# Varying an antibody Fv against CbpM

The target is the chaperone-modulator protein CbpM from Providencia.

Target sequence: MEQFAPLTIVDFCVHTGLIEDELYEIVGLGIVQPIEMNNQWLFDEQSIIIVKRAVRLYHELEIDWPGIAMAINLLDQNEILRRENEILRLQLGRFID

Starting heavy (HC) and light (LC) chains, each numbered sequentially: VH: EVQLLESGGGLVQPGGSLRLSCAASGFTISSVNMNWVRQAPGKGLEWVSSINSRRGRIYYADSVKGRFTISRDNSKNTLYLQMNSLRAEDTAVYYCAGLLISEKSGVWGQGTTVTVSS VL: DIQMTQSPSSLSASVGDRVTITCRSSQRIIRRLNWYQQKPGKAPKLLIFVASLLASGVPSRFRGSGSETDFTLTISGLQPEDSATYYCQQWGLGIQTFGGGTKVEIK

A model of the two together, with the target as the first chain:
């Protein structure tokens, strides 16, 4: 297995398609959490996954990054609620069926 | 090497107009979120307006909305602030500013003074 | 709009002292806070960005901390050249807000 080396800001932007101001903004919004080491930001593999999803939504929705942050939070909450609903339906099905 | 230079300030009567310019060198202005920030004599810093880098979304402080217009000319690497219907409370030093994240540096001009008085 | 309450408005301290300046936002801003230093007649200078990252060329005696709503700038071992006014600034939701400033004077 190849070990993923954390990316610097420049390499991360190239890899994800972000520009520097966008990365600054999405870290400030909490969309992604950098590893802070020696007064530098480093980004791991999970960060790439998170940010590529955010960038895809950004291009699809034509809204600003604060709107993307809200959309991501709502999508994640929706998925949590969907999973809870399915668990509850399975539990009820044992009693109804 | 990285520099911002404001110009266009001056003395103007209430109700008048001025256009401020901010020439950038050492970086591409369209790749950076750019801001106008002002400071009235003896007062603190007040954000005025911004224009985002990629999509050019524009924001204004409520105190200037409808009177001021931010813009940029990427071919001249220059940021502008058109100020109309000027009031005495617009008297300030006006700065343009941006943040170069990978260089861990802020870039600010030295400011241009706008005085609005009869 | 997000209000930034900066305190104290002024302070006086001796060389070598530890100085603490706080900013409190009216809403959760996560890490969307910068700190600036301004000396009379000069443009502001970035000290700290995104709550905790030290800007290039800024001495390590400056530290930013906090998240969400409560933020602190700490100067450990105050020097004569640190006499200035310090501002916090929130950003990132379109509208930006500076704190009222803290004037730091050397006794």
């Amino acid at each position: 297995m190849e070990q993923f080396a954390p990316l610097t800001i420049v390499d991360f932007c190239v890899h994800t398609g972000l520009i520097e101001d966008e990365l600054y903004e999405i870290v400030g919004l909490g969309i992604v959490q950098p590893i802070e080491m020696n007064n530098q930001w480093l980004f791991d593999e999970q960060s790439i996954i998170i940010v590529k999803r955010a960038v895809r939504l950004y291009h699809e929705l034509e809204i600003d990054w604060p709107g993307i942050a809200m959309a991501i939070n709502l999508l994640d909450q929706n998925e949590i609620l969907r999973r809870e609903n399915e668990i509850l339906r399975l539990q009820l099905g044992r009693f109804i069926d | 090497e990285v520099q911002l230079l404001e110009s266009g300030g001056g003395l103007v009567q209430p109700g008048g107009s001025l256009r401020l310019s901010c020439a950038a060198s050492g970086f591409t202005i369209s790749s950076v979120n750019m801001n106008w920030v002002r400071q009235a004599p003896g007062k603190g810093l007040e954000w005025v307006s911004s224009i985002n880098s990629r999509r050019g979304r524009i924001y204004y402080a409520d105190s200037v909305k409808g009177r001021f217009t931010i813009s940029r000319d990427n071919s001249k690497n220059t940021l502008y602030l058109q100020m109309n219907s000027l009031r005495a409370e617009d008297t300030a030093v006006y700065y343009c500013a941006g943040l170069l994240i990978s260089e861990k540096s802020g870039v600010w001009g030295q400011g241009t003074t706008v005085t609005v008085s009869s | 709009d997000i209000q930034m309450t900066q305190s104290p408005s002024s302070l006086s301290a001796s060389v070598g002292d530890r100085v603490t300046i706080t900013c409190r936002s009216s809403q959760r801003i996560i890490r969307r806070l910068n700190w600036y230093q301004q000396k009379p007649g000069k443009a502001p200078k970035l000290l700290i960005f995104v709550a905790s990252l030290l800007a290039s060329g800024v001495p390590s005696r400056f530290r930013g901390s906090g998240s969400e709503t409560d933020f602190t700038l700490t100067i450990s071992g105050l020097q004569p050249e640190d006499s200035a006014t310090y501002y916090c600034q929130q950003w990132g939701l379109g509208i930006q807000t500076f704190g009222g400033g803290t004037k730091v004077e050397i006794k």

All structures and binding outcomes here are computed predictions, not laboratory measurements.

## The HC CDR3 loop and the LC contacts

The first variant was HC S102N/K104W. HC S102 hydrogen-bonded to target E20, while HC K104 bonded to the backbone of target N39 and lay against Q40. Predicted binding was far weaker, and no reliable complex emerged. Tryptophan may have been too bulky for the lysine's place, though either mutation could be responsible.

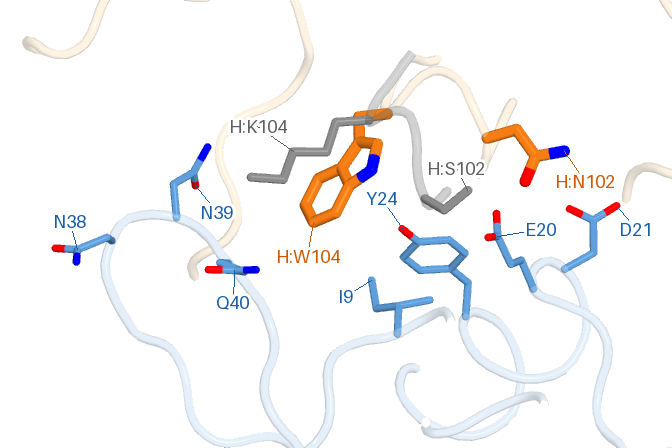
HC S102N/K104W near target E20, N39 and Q40, with old side chains gray, new ones orange and target residues blue. Throughout, dashed lines are the polar contacts of just the one model drawn; the text counts only contacts that most of the models share.

LC L53I/L54F changed a leucine resting on target N39 and W41, and another whose backbone bonded to N39. Predicted binding was essentially unchanged. The isoleucine kept W41 and the phenylalanine made no lasting contact, suggesting that these links to N39 were dispensable.

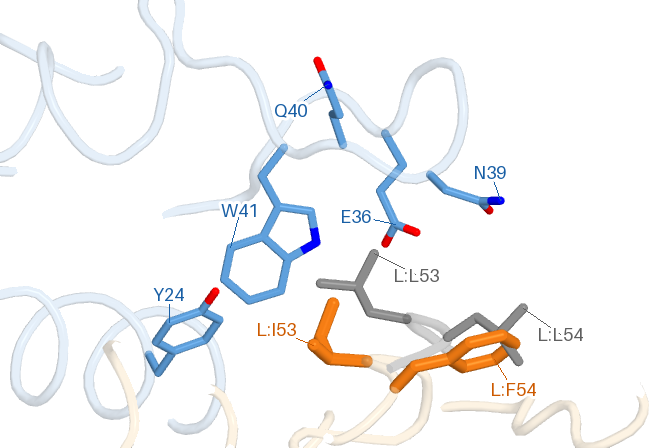
LC L53I/L54F near target N39 and W41.

LC R32K/L53I paired the same isoleucine with a replacement for the arginine lying across target G28 and L29. It ranked far worse, with no dependable binding geometry. The earlier tolerance of LC L53I cast suspicion on the lysine or the combination.

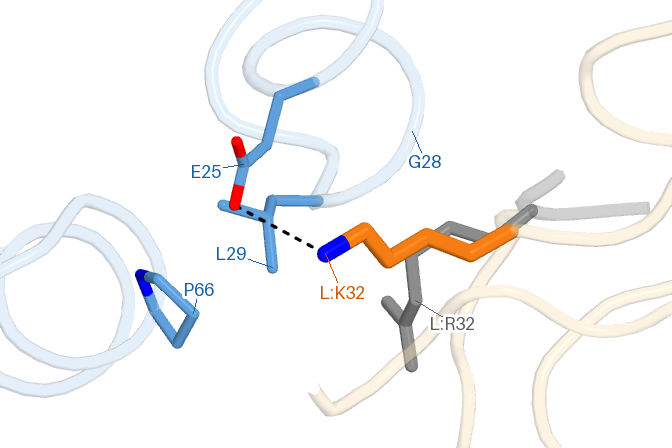
LC R32K near target E25, G28 and L29.

LC R32K then returned with HC R55S, which removed an arginine that salt-bridged target E62 and bonded to the Y58 backbone. Predicted binding was reduced. The lysine kept G28 and L29 and added a salt bridge to target E25, so it could be accommodated. The serine lost touch with the target, the likelier cost.

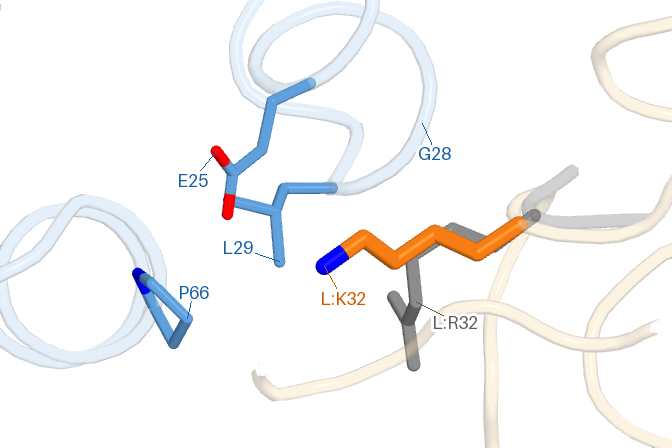
LC R32K near target E25, G28 and L29.

## HC CDR2 and the surface around target Y24

HC R55W with LC F49D replaced that same arginine and a framework phenylalanine touching target Y24. The variant ranked far worse and could not be placed reliably. Giving up a salt bridge while bringing a carboxylate toward an acidic target may have done double damage.

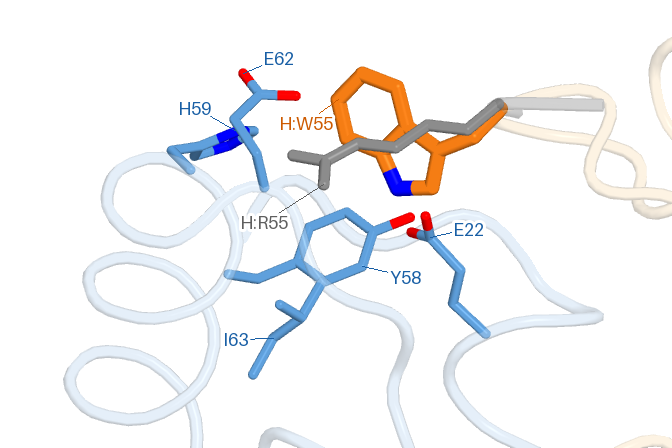
HC R55W near target Y58 and E62, overlaid on the earlier design's pose.

HC S53D/S102A altered a serine that grazed target I19 and D21, plus the serine bonded to E20. Predicted binding held level. The aspartate only brushed D21, and the alanine kept the backbone bond to E20, so the hydroxyl at HC 102 appeared optional.

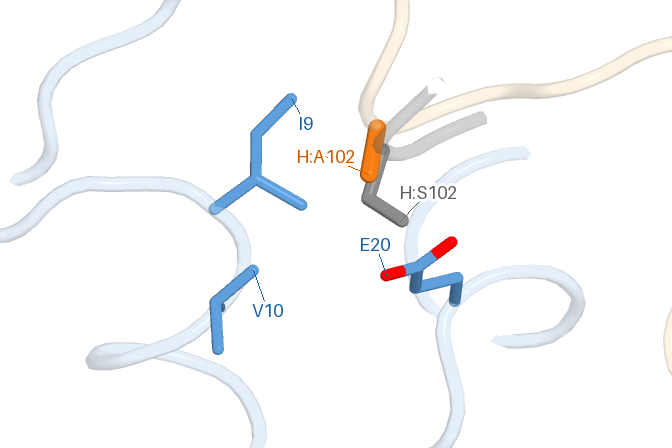
HC S102A near target I9, V10 and E20.

The same serines were replaced in HC S53F/S102G, and predicted binding was weaker. The phenylalanine reached target I19, but the glycine lost the E20 bonds and HC N33 let go of target D21. A floppier loop or a crowding ring could explain this.

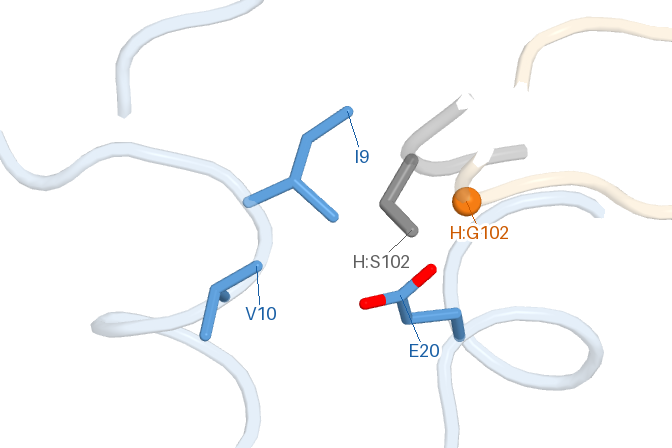
HC S102G near target I9, V10 and E20.

LC I29R/L53D put charges in place of an isoleucine skimming target G28 and the leucine on N39 and W41. Predicted binding fell sharply, leaving no trustworthy pose. The aspartate may have been repelled by nearby target E36, or the arginine may have distorted its own loop.

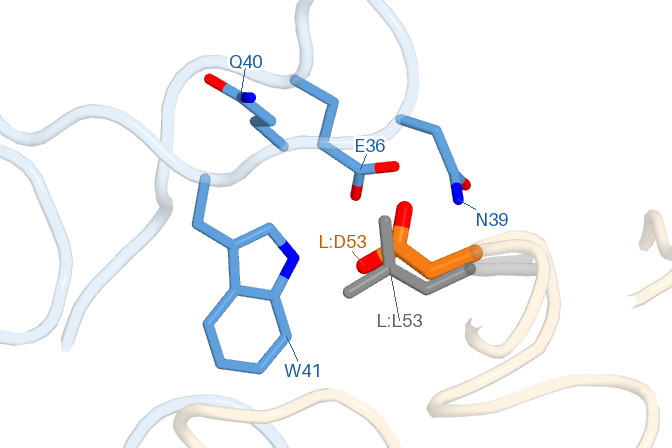
LC L53D near target E36, N39 and W41, overlaid on the earlier design's pose.

Next, HC S102V with LC W91K changed the E20-binding serine and a tryptophan that bonded to target Y24 and leaned on E25. It ranked about the same. The lysine scarcely reached Y24, while the valine settled against target V10 and E20, perhaps offsetting that loss.

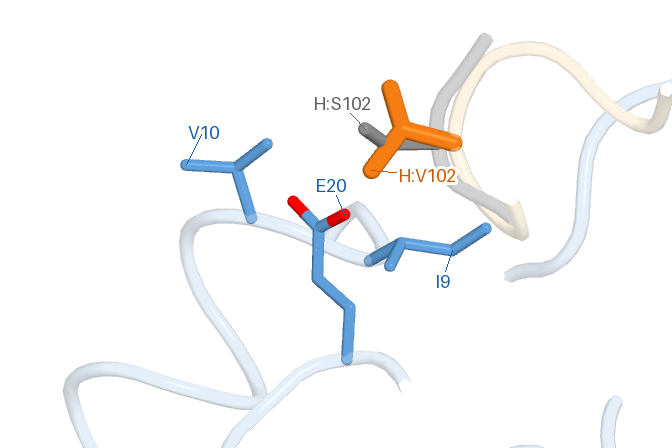
HC S102V near target V10 and E20.

HC S53L with LC R32G exchanged the serine near target I19 and D21 and the arginine over G28 and L29. Again, predicted binding was unchanged. The leucine met target I19, D21 and E22, and the glycine bonded backbone to backbone with G28. Hydrogen bonds were gained and lost elsewhere, apparently an even trade.

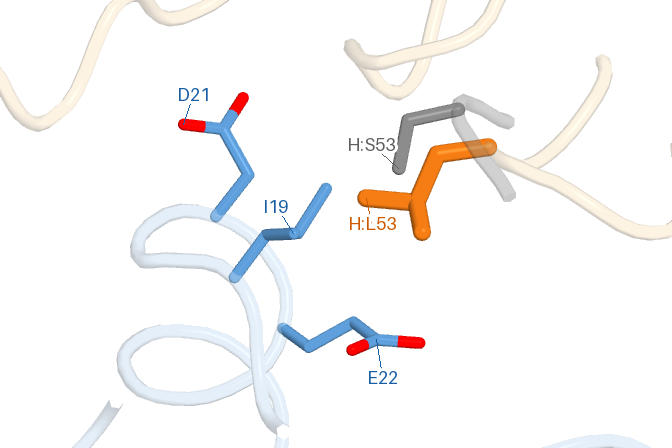
HC S53L near target I19, D21 and E22.

## LC CDR3 and the edge near target D64 and P66

LC F49H/L93Y replaced the phenylalanine on target Y24 and a leucine touching P66. The ranking hardly moved. Histidine preserved the Y24 contact, while tyrosine found no stable partner. Hydrogen bonds to Y24 from LC N34 and W91 disappeared, suggesting some slack there.

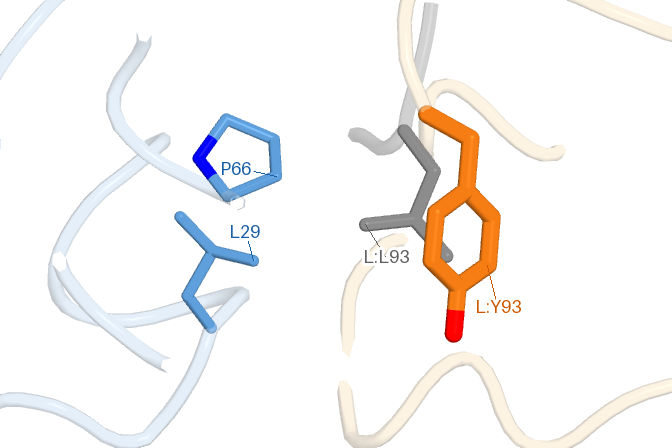
LC L93Y near target L29 and P66.

HC Y59A with LC L93F removed a tyrosine's hydrogen bond to target D64 and again changed the leucine on P66. Predicted binding improved, and this variant replaced the starting design as the running best. Neither new residue held a steady contact. Instead, the pose shifted: HC S102 gained target I9, HC K104 gained W41 and LC R31 gained G28, while HC N33, R54 and R55 lost hydrogen bonds. Releasing this edge may have let the rest seat better.

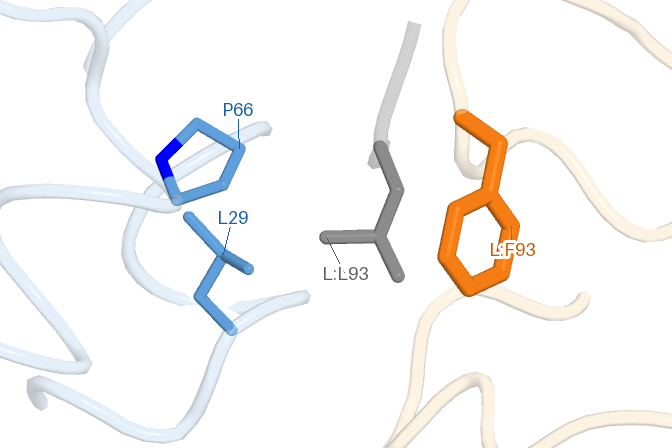
LC L93F near target L29 and P66.

## Target D21, E36 and W41

On that new background came HC N33T with LC L53S. The asparagine rested against target D21, and the leucine now touched P34 and W41. The variant ranked better, and both mutations were carried forward. The threonine hydrogen-bonded to D21, while the serine bonded to target E36 and W41. Small hydroxyl side chains probably suited these polar partners, though their contributions were not separated.

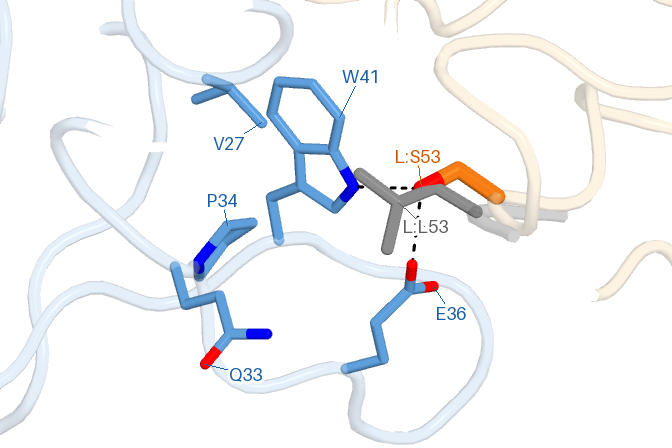
LC L53S near target P34, E36 and W41.

HC I101L/K104R changed an isoleucine lying on target E20 and Y24, and the lysine that now salt-bridged E36 and bonded to the N39 backbone. Predicted binding was stronger, making this the running best. The leucine extended its reach to target I9, L23 and W41. The arginine kept the lysine's bonds and also lay along N39 and Q40. Both seemed to fill the site more fully without changing its chemistry.

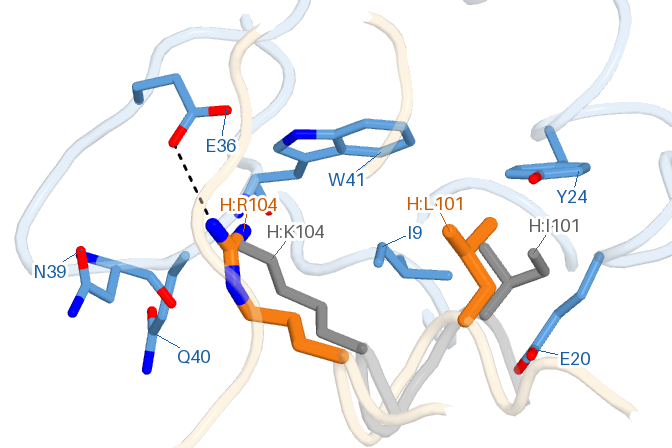
HC I101L/K104R near target I9, Y24, E36, N39 and W41.

## The CDR1 loops and target E20

In HC S31N with LC R31K, the original serine just reached target D21, and the arginine sat on G28 with a backbone-to-backbone bond. Predicted binding was unchanged, as were those contacts, presumably because a backbone bond asks little of the side chain.

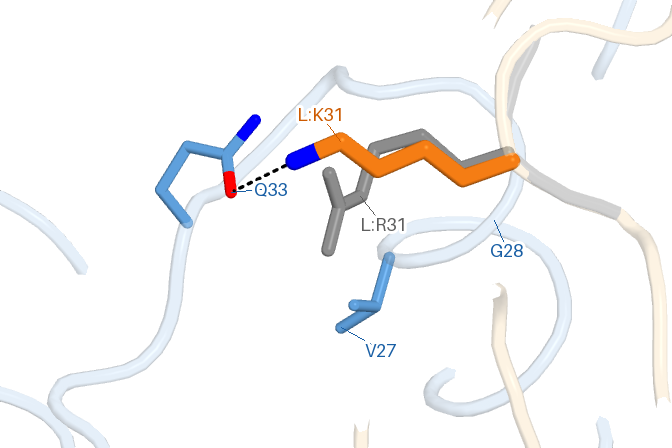
LC R31K near target V27 and G28.

HC S102W with LC I29H replaced the serine contacting target I9 and E20 and the isoleucine skimming G28. It ranked worse. The tryptophan kept the backbone bond to E20 but lost the side-chain bond and I9, and the histidine made no lasting contact. Either ring may have been too large for its place.

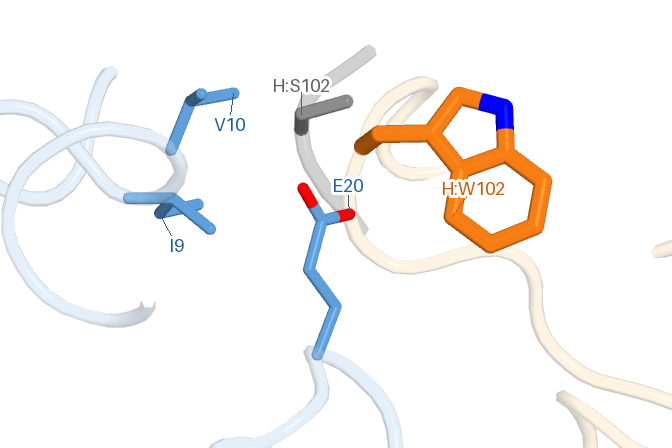
HC S102W near target I9, V10 and E20.

## What CbpM wants from a binder

The overall best design carried HC N33T/Y59A/I101L/K104R and LC L53S/L93F. Its predicted binding was far stronger than the start's, with a confidently modelled interface.

Final sequences: VH: EVQLLESGGGLVQPGGSLRLSCAASGFTISSVTMNWVRQAPGKGLEWVSSINSRRGRIAYADSVKGRFTISRDNSKNTLYLQMNSLRAEDTAVYYCAGLLLSERSGVWGQGTTVTVSS VL: DIQMTQSPSSLSASVGDRVTITCRSSQRIIRRLNWYQQKPGKAPKLLIFVASSLASGVPSRFRGSGSETDFTLTISGLQPEDSATYYCQQWGFGIQTFGGGTKVEIK

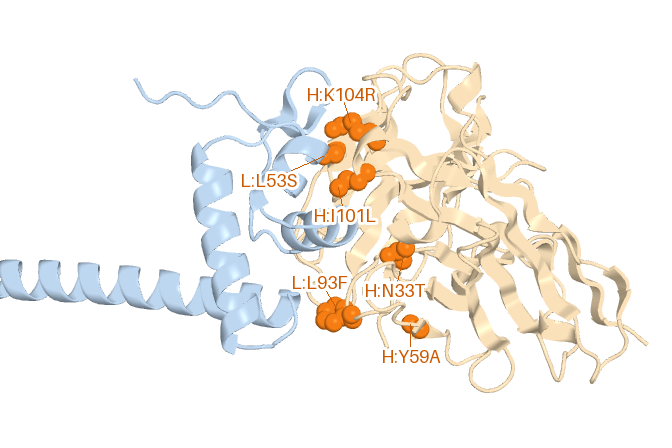
The final complex, with the target pale blue, the binder pale orange and mutated side chains as orange spheres.

The predictions favor nonpolar cover around target Y24 and W41, supplied by HC L99 and L101 and LC F49, V50 and W91, with LC 30 to 32 lying over target G28 and L29. Around that core, they favor hydrogen-bond donors facing acids. Small hydroxyl residues at HC 33, 53 and 102 met target D21 and E20, and serine at LC 53 met E36 and W41. Arginines at HC 54 and 104 paired with target E22 and E36. Contacts with target D64 and P66 appeared expendable.

The predictions argue against aspartate at LC 49 or 53, tryptophan at HC 55, 102 or 104, glycine at HC 102, and arginine or histidine at LC 29. Each was tried only alongside another mutation, so these warnings remain inferences.